Designing a nanobody against a DUF6898 protein

The target is a DUF6898 domain-containing protein from a Rhodospirillaceae bacterium, and the sequence used may be just one domain of it.

Target sequence: MAGDEVQLEEVLFEFIPNGRFVKVIAVDPISRVEIAMVGDRAASIDTLERLAIQKLKYVIAKKRDMRRAGTDNLF

Starting nanobody (VHH): QVQLVESGGGLVQAEGSLRLSCLVSGDISGPYTLGWYRQAPGKQREFVARILSADYTRYADSVRGRFTISKDNSKKTLYLQMGSLQPEDTAVYYCRLRTFTLYWGQGTQVTVSS

Backbone model:
């Protein structure tokens, strides 16, 4: 079986500051899956990107696993 | 509809400076990556620098400390300030916008003489 880890090429980011927090939106333009997280505005961009990518990979993998198990009810 | 038009290229002596501009026509909404790539003759196109909507930047190692990427949202313009130019920087420089769609400019030639 190919590895379970999702591989991404280019992830699109949007950072929306709100006081001491920042909303981080990450999108995989190929699968069109989007996630959001709230981060500390003082955190480094590398940290924010890494955490957002981790969440994005998790969500993509979850959707893939649901389709393989036949629990994704699409017509 | 988005179009990218580069300008500011030319011939410059080694150790010189040059500022590239990329005019973005059309509106950008949502997440995006805006940046510069370059391609020397016979080589693959390579990443130079990119900037995100919140002005976060990243650079290729070969240009870090010498080039500065910036943007002016009111003028819809992306800039690349190139300093300490070397003959190895000679290439066609392309503006690139990635949304759900990938857009490229036509390129602008930069030639650095020794």
């Amino acid at each position: 079986m190919a590895g379970d880890e999702v591989q991404l090429e280019e992830v699109l980011f949007e950072f929306i500051p709100n006081g001491r927090f920042v909303k981080v939106i990450a999108v995989d333009p190929i699968s069109r899956v989007e996630i959001a997280m709230v981060g500390d505005r003082a955190a480094s961009i590398d940290t924010l990107e890494r955490l957002a990518i981790q969440k994005l990979k998790y969500v993509i993998a979850k959707k893939r696993d649901m389709r393989r198990a036949g629990t994704d009810n699409l017509f | 509809q988005v179009q990218l038009v580069e300008s500011g290229g030319g011939l410059v002596q080694a150790e010189g400076s040059l500022r590239l501009s990329c005019l973005v026509s059309g509106d950008i909404s949502g997440p995006y990556t805006l940046g510069w790539y370059r391609q020397a003759p016979g080589k693959q196109r390579e990443f130079v620098a990119r900037i995100l909507s919140a002005d976060y930047t990243r650079y290729a190692d070969s240009v870090r400390g010498r080039f500065t990427i910036s943007k002016d949202n009111s003028k819809k313009t992306l800039y690349l300030q190139m300093g300490s130019l070397q003959p190895e920087d000679t290439a066609v420089y392309y503006c690139r916008l990635r949304t759900f769609t990938l857009y490229w400019g036509q390129g602008t030639q930069v030639t650095v003489s020794s």

The site spans target strand residues L12, F13, E14, F15, I25, V27 and R32, loop residues E10, V11, P29 and I30, and helix residues I45, D46 and E49, so it mixes hydrophobic surface with mostly acidic charges. All structures and binding outcomes here are computed, not measured.

Numbering is sequential along each chain and follows no antibody scheme. Mutations are always in the binder, and each variant is built on and compared with the template, the best design so far.

F100D: keep or toss, binding-wise?

Result: Toss; predicted binding worsens sharply. In CDR3, F100 rests against target V27, P29 and R32. With aspartate there, the binder cannot be placed reliably. Although an acid might pair with the target's arginine, this largely nonpolar patch probably needs the ring.

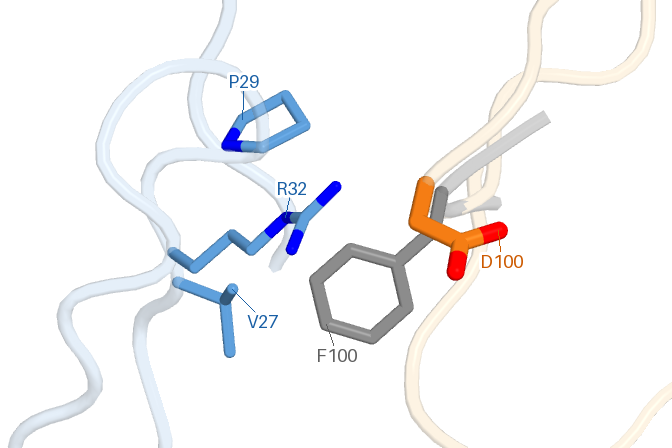
F100D beside target V27, P29 and R32, with the old side chain gray, the new one orange and target residues blue. Only one of the repeated predictions is pictured each time, with dashes for its possible hydrogen bonds; some don't hold up in repeat predictions, and the text doesn't count them.

Does S53F render the binder less effective at binding the target?

Result: Yes, it is predicted to be less effective. S53, in CDR2, only grazes target F13, E14 and F15. The variant's position on the target is uncertain, but a bulky nonpolar ring may be a poor neighbor for the target's charged E14.

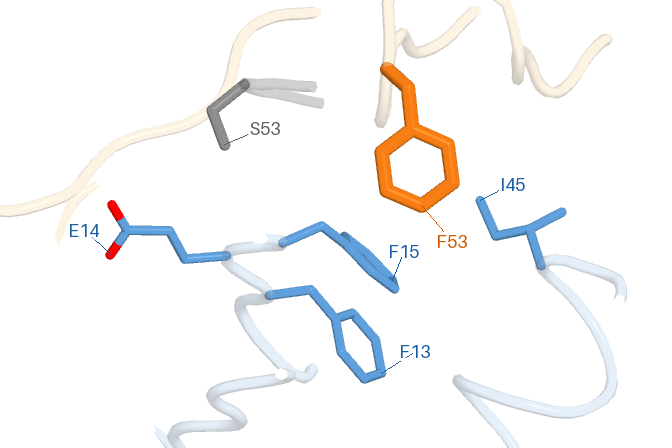
S53F, with the variant laid onto the earlier design's pose, near target F13, E14, F15 and I45.

After P31R, does the binder bind the target more or less avidly?

Result: Less avidly, the prediction suggests. P31, in CDR1, sits against target L12, F13 and E14. Arginine yields no dependable binding arrangement, perhaps because a long, charged chain cannot reproduce proline's compact fit.

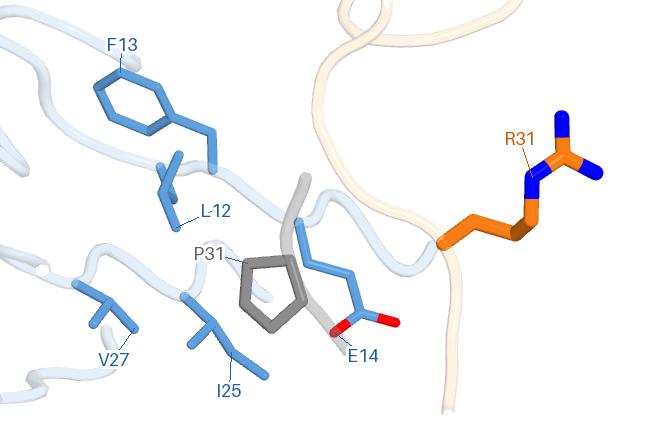
P31R, with the variant laid onto the earlier design's pose, near target L12, F13, E14, I25 and V27.

Evaluate S53K: better binder, worse binder, or equivalent?

Result: A better binder, as modelled. Where serine made only glancing contact, lysine lies along target E14 and forms a salt bridge with it. Its reach and positive charge likely explain the gain. S53K enters the template.

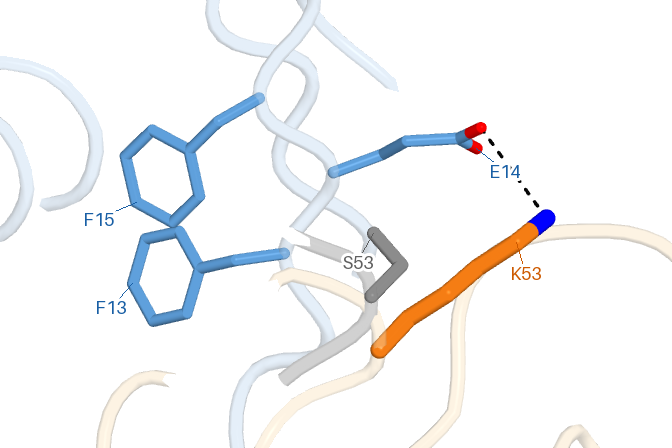
S53K beside target F13, E14 and F15.

Are A54S and T99I together expected to increase the binder's affinity for the target?

Result: Yes, an increase is expected. In CDR2, S54 keeps alanine's packing against target F15 and adds a hydrogen bond to that residue's backbone. In CDR3, I99 just brushes target L12 and P29, as threonine did. The new bond is a plausible cause, but neither mutation is tested alone. Both are carried forward.

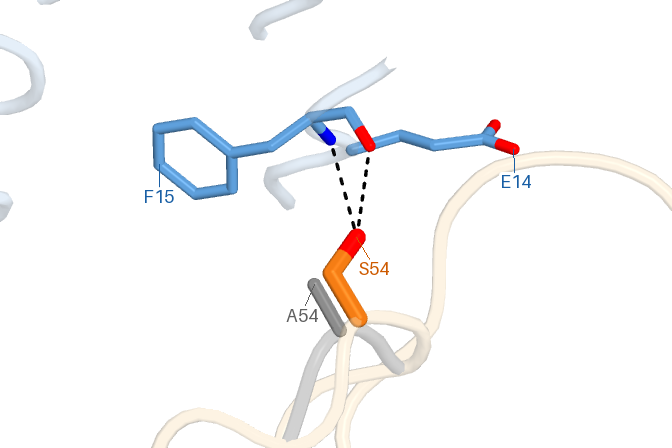
A54S beside target E14 and F15.

Does the Y56H variant bind the target more tightly than the template does?

Result: No, less tightly by prediction. Y56, in CDR2, lies against both target F15 and I45, whereas the smaller histidine reaches only I45. The binder's S54 also loses its hydrogen bond. In this setting, the swap seems to loosen the loop's hold around target F15.

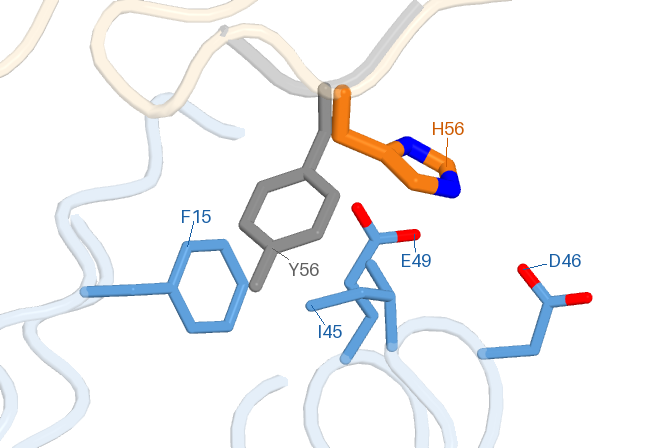
Y56H beside target F15, I45, D46 and E49.

K53R: keep or toss for binding?

Result: Toss; computed binding worsens. Arginine preserves both the packing and the salt bridge with target E14, but the binder's S54 no longer bonds to the target F15 backbone. The broader arginine tip may nudge the loop, so matching the charge appears insufficient.

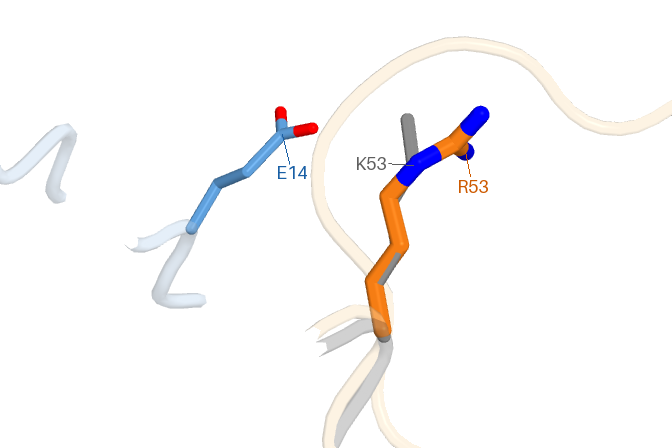
K53R beside target E14.

Does Y32M make the binder less effective against the target?

Result: Yes, much less effective in the model. Both side chains at this CDR1 position make only slight contact with target L12 and F13, and the binder's L52 even gains packing on target F15. The contacts do not explain the drop.

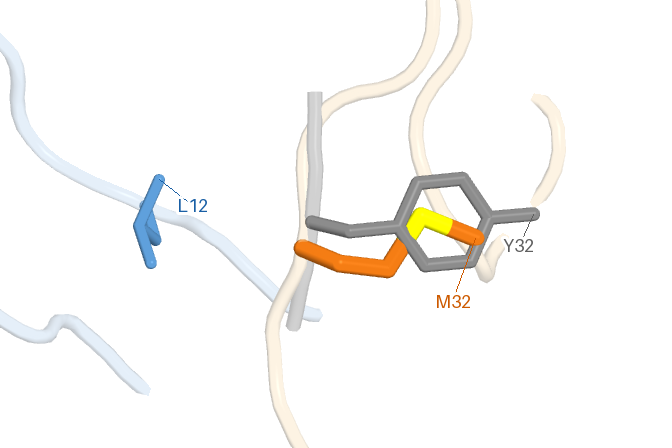
Y32M beside target L12.

With R98L, does the binder hold the target more or less avidly?

Result: Far less avidly, it is predicted. R98, in CDR3, stretches across target E10, L12 and P29, and the leucine variant has no reliable placement. Arginine probably suits this mixed surface by offering a hydrocarbon stem to the nonpolar residues and a positive tip near the acid.

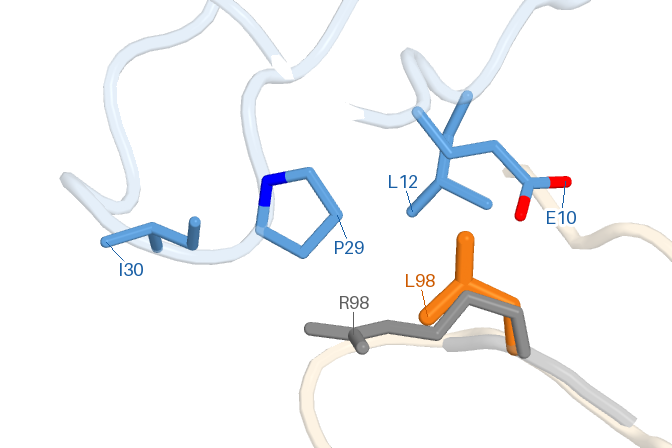
R98L beside target E10, L12, P29 and I30.

How does P31L rate: better binder, worse binder, or equivalent?

Result: A much worse binder, as computed. Leucine keeps proline's contacts with target L12 and E14 but gives up F13. The binder's K53 loses its packing and salt bridge with target E14, and its S54 loses the backbone hydrogen bond. In exchange, binder L52 packs against target F15 and binder R98 pairs with target E10, evidently too little compensation. As with arginine, replacing the small, rigid proline seems to upset the fit.

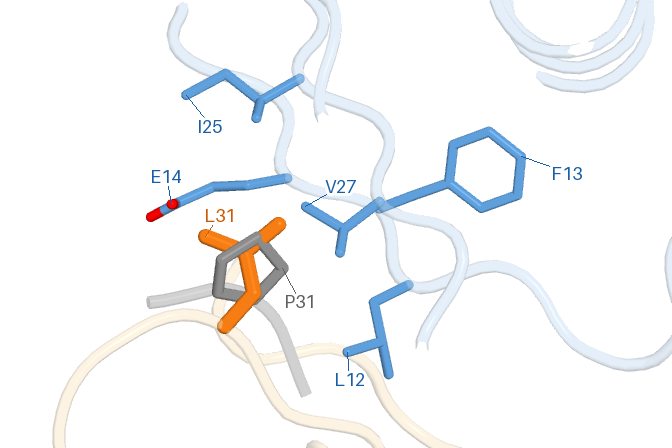
P31L beside target L12, F13, E14, I25 and V27.

Are L52Q, K53D and F100Y together expected to raise affinity?

Result: No; a large decrease is expected, and the binding arrangement becomes uncertain. L52, in CDR2, had only light contact with target F13, F15 and E49. K53D puts an acid where lysine paired with target E14, and F100Y adds a hydroxyl to the ring facing target V27, P29 and R32. Charge repulsion is a natural suspect, but the three effects cannot be separated.

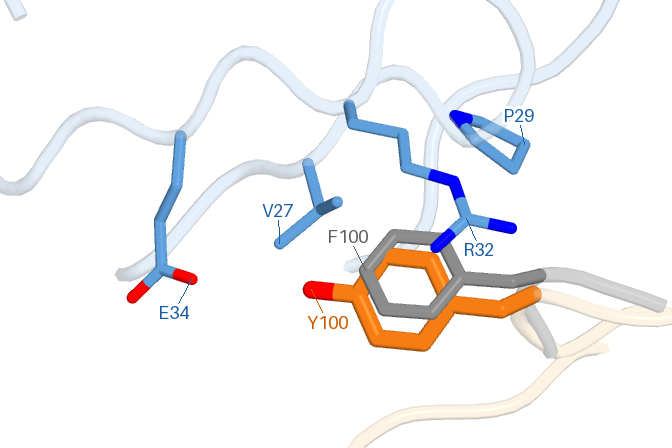
F100Y beside target V27, P29, R32 and E34.

Does the variant with S29F, S54E and I99T bind more tightly than the template?

Result: No, it is modelled to bind less tightly. Position 29, in CDR1, has no consistent target contact either way, and position 99 still only skims target L12 and P29. E54 retains the packing and backbone hydrogen bond at target F15 but also presses against target E14. Those neighboring negative charges may be the cost, though the mutation is not isolated.

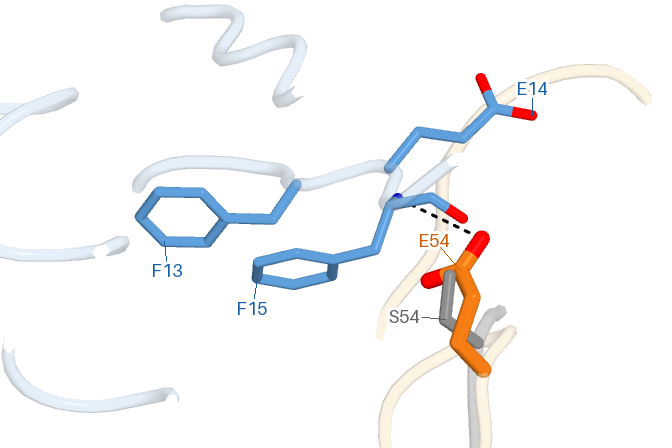
S54E beside target F13, E14 and F15.

L52W with R98Y: keep or toss, binding-wise?

Result: Toss; predicted binding falls steeply, and no trustworthy complex emerges. Tryptophan adds bulk at a position that scarcely met the target, while tyrosine removes the positive charge beside target E10. Either could be responsible.

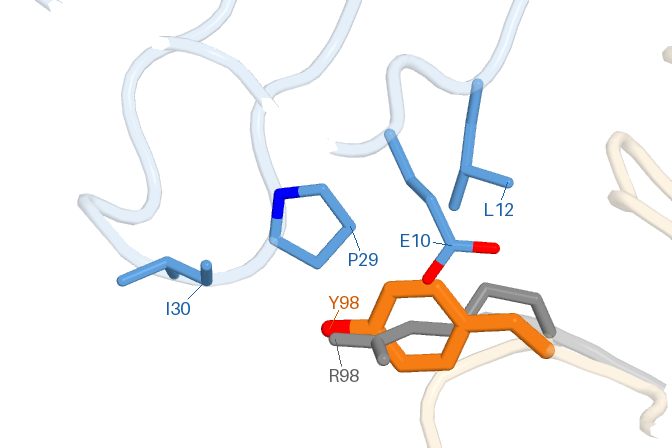
R98Y beside target E10, L12, P29 and I30.

Do S54E and R58D render the binder less effective?

Result: Yes, far less effective by prediction, with no dependable placement. R58, in CDR2, forms salt bridges with D46 and E49 on the target helix. Aspartate cannot make them, and E54 brings another acid toward target E14. Repulsion at both spots is plausible, though their shares are unknown.

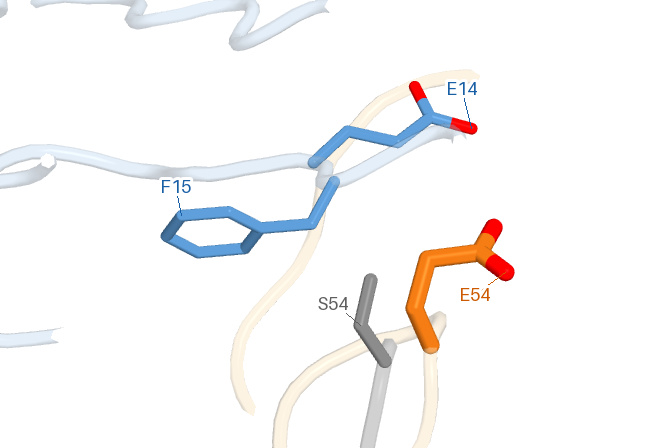
S54E beside target E14 and F15.

After R98Y alone, does the binder bind more or less avidly?

Result: Much less avidly, according to the model. Tyrosine covers the same target residues as arginine: E10, L12 and P29. Since leucine also fares badly here, the missing ingredient is probably the positive charge rather than packing.

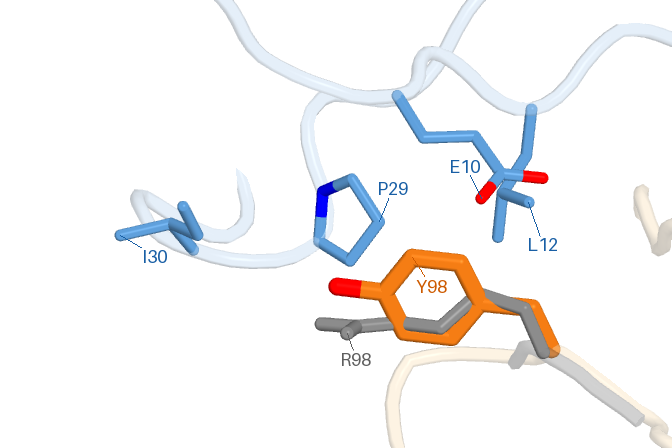
R98Y beside target E10, L12, P29 and I30.

Evaluate T33N, L52N and Y56H together: better binder, worse binder, or equivalent?

Result: A better binder, as predicted. In CDR1, T33 only grazed target E10 and L12, but N33 hydrogen bonds to the first and packs against the second. N52 merely brushes target F13, and H56 now reaches both target F15 and I45. Elsewhere, binder R98 gains a salt bridge with target E10, while binder R50 loses one with target E49. The added bonds to target E10 may drive the gain, but no single mutation can be credited. Y56H was unfavorable alone, so its effect may depend on its neighbors. All three join the template.

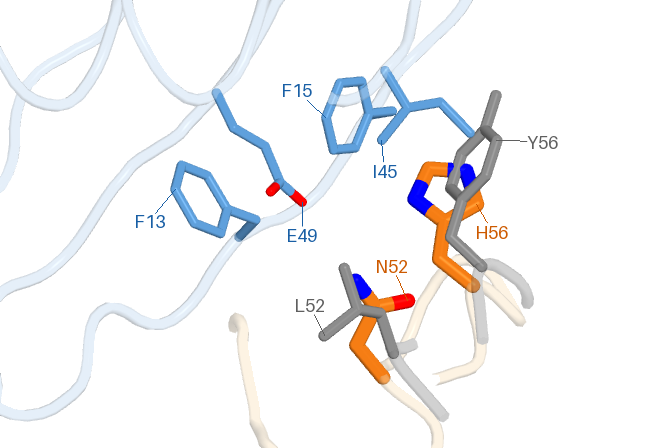
Y56H and L52N beside target F13, F15, I45 and E49.

Are P31A, N33Y and K53Y together expected to increase affinity?

Result: No; a large decrease is expected, and the binder cannot be positioned with confidence. The variant gives up the proline that now contacts target L12, F13, E14 and V27, the asparagine bonded to target E10, and the lysine paired with target E14. Any of these losses could matter.

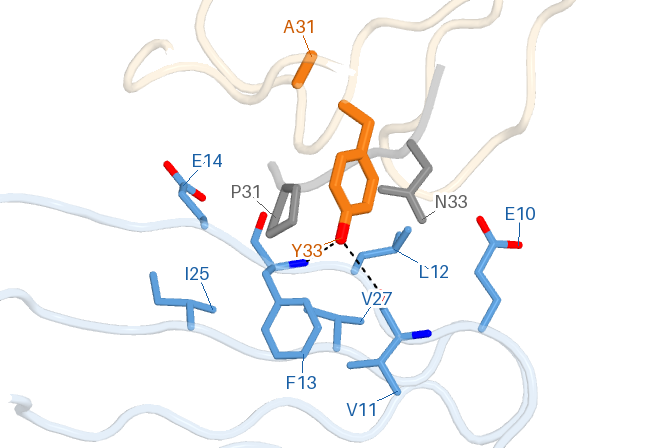
N33Y and P31A beside target E10, V11, L12, F13, E14, I25 and V27.

The best design overall carries T33N, L52N, S53K, A54S, Y56H and T99I. Its predicted binding is far better than that of the starting nanobody, and its interface is modelled with confidence.

Final sequence: QVQLVESGGGLVQAEGSLRLSCLVSGDISGPYNLGWYRQAPGKQREFVARINKSDHTRYADSVRGRFTISKDNSKKTLYLQMGSLQPEDTAVYYCRLRIFTLYWGQGTQVTVSS

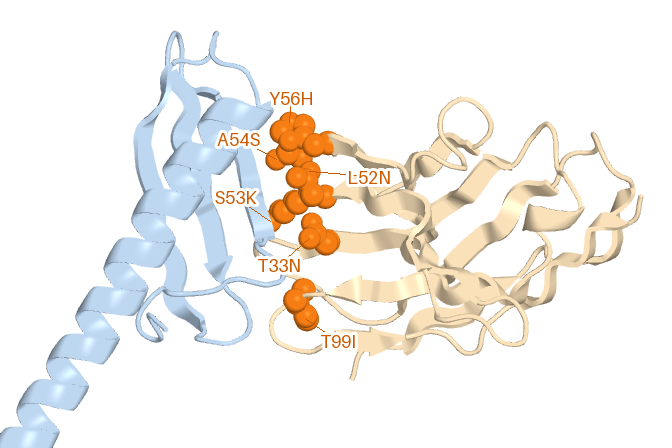
The whole final complex, with the target pale blue, the binder pale orange and side chains that differ from the start as orange spheres.

For this target, the predictions favor a binder that meets the acids with positive or hydrogen-bonding side chains. Binder R96, R98 and N33 surround target E10, binder K53 pairs with target E14 and does better than arginine, and binder R58 bridges target D46 and E49. On the hydrophobic surface, they favor a compact proline at binder position 31 against target L12 and F13, a phenylalanine at 100 over target V27 and P29, and a ring at 56 that reaches both target F15 and I45. A small serine at binder position 54 supplies a hydrogen bond to the target F15 backbone, and binder Y32 is worth retaining despite its slight contact.

The predictions argue against placing acids opposite the target's acids or at binder position 100, removing the charge at 98, putting larger side chains at 31 or aromatic rings at 53, and making swaps that keep their own contacts while disturbing a neighbor's.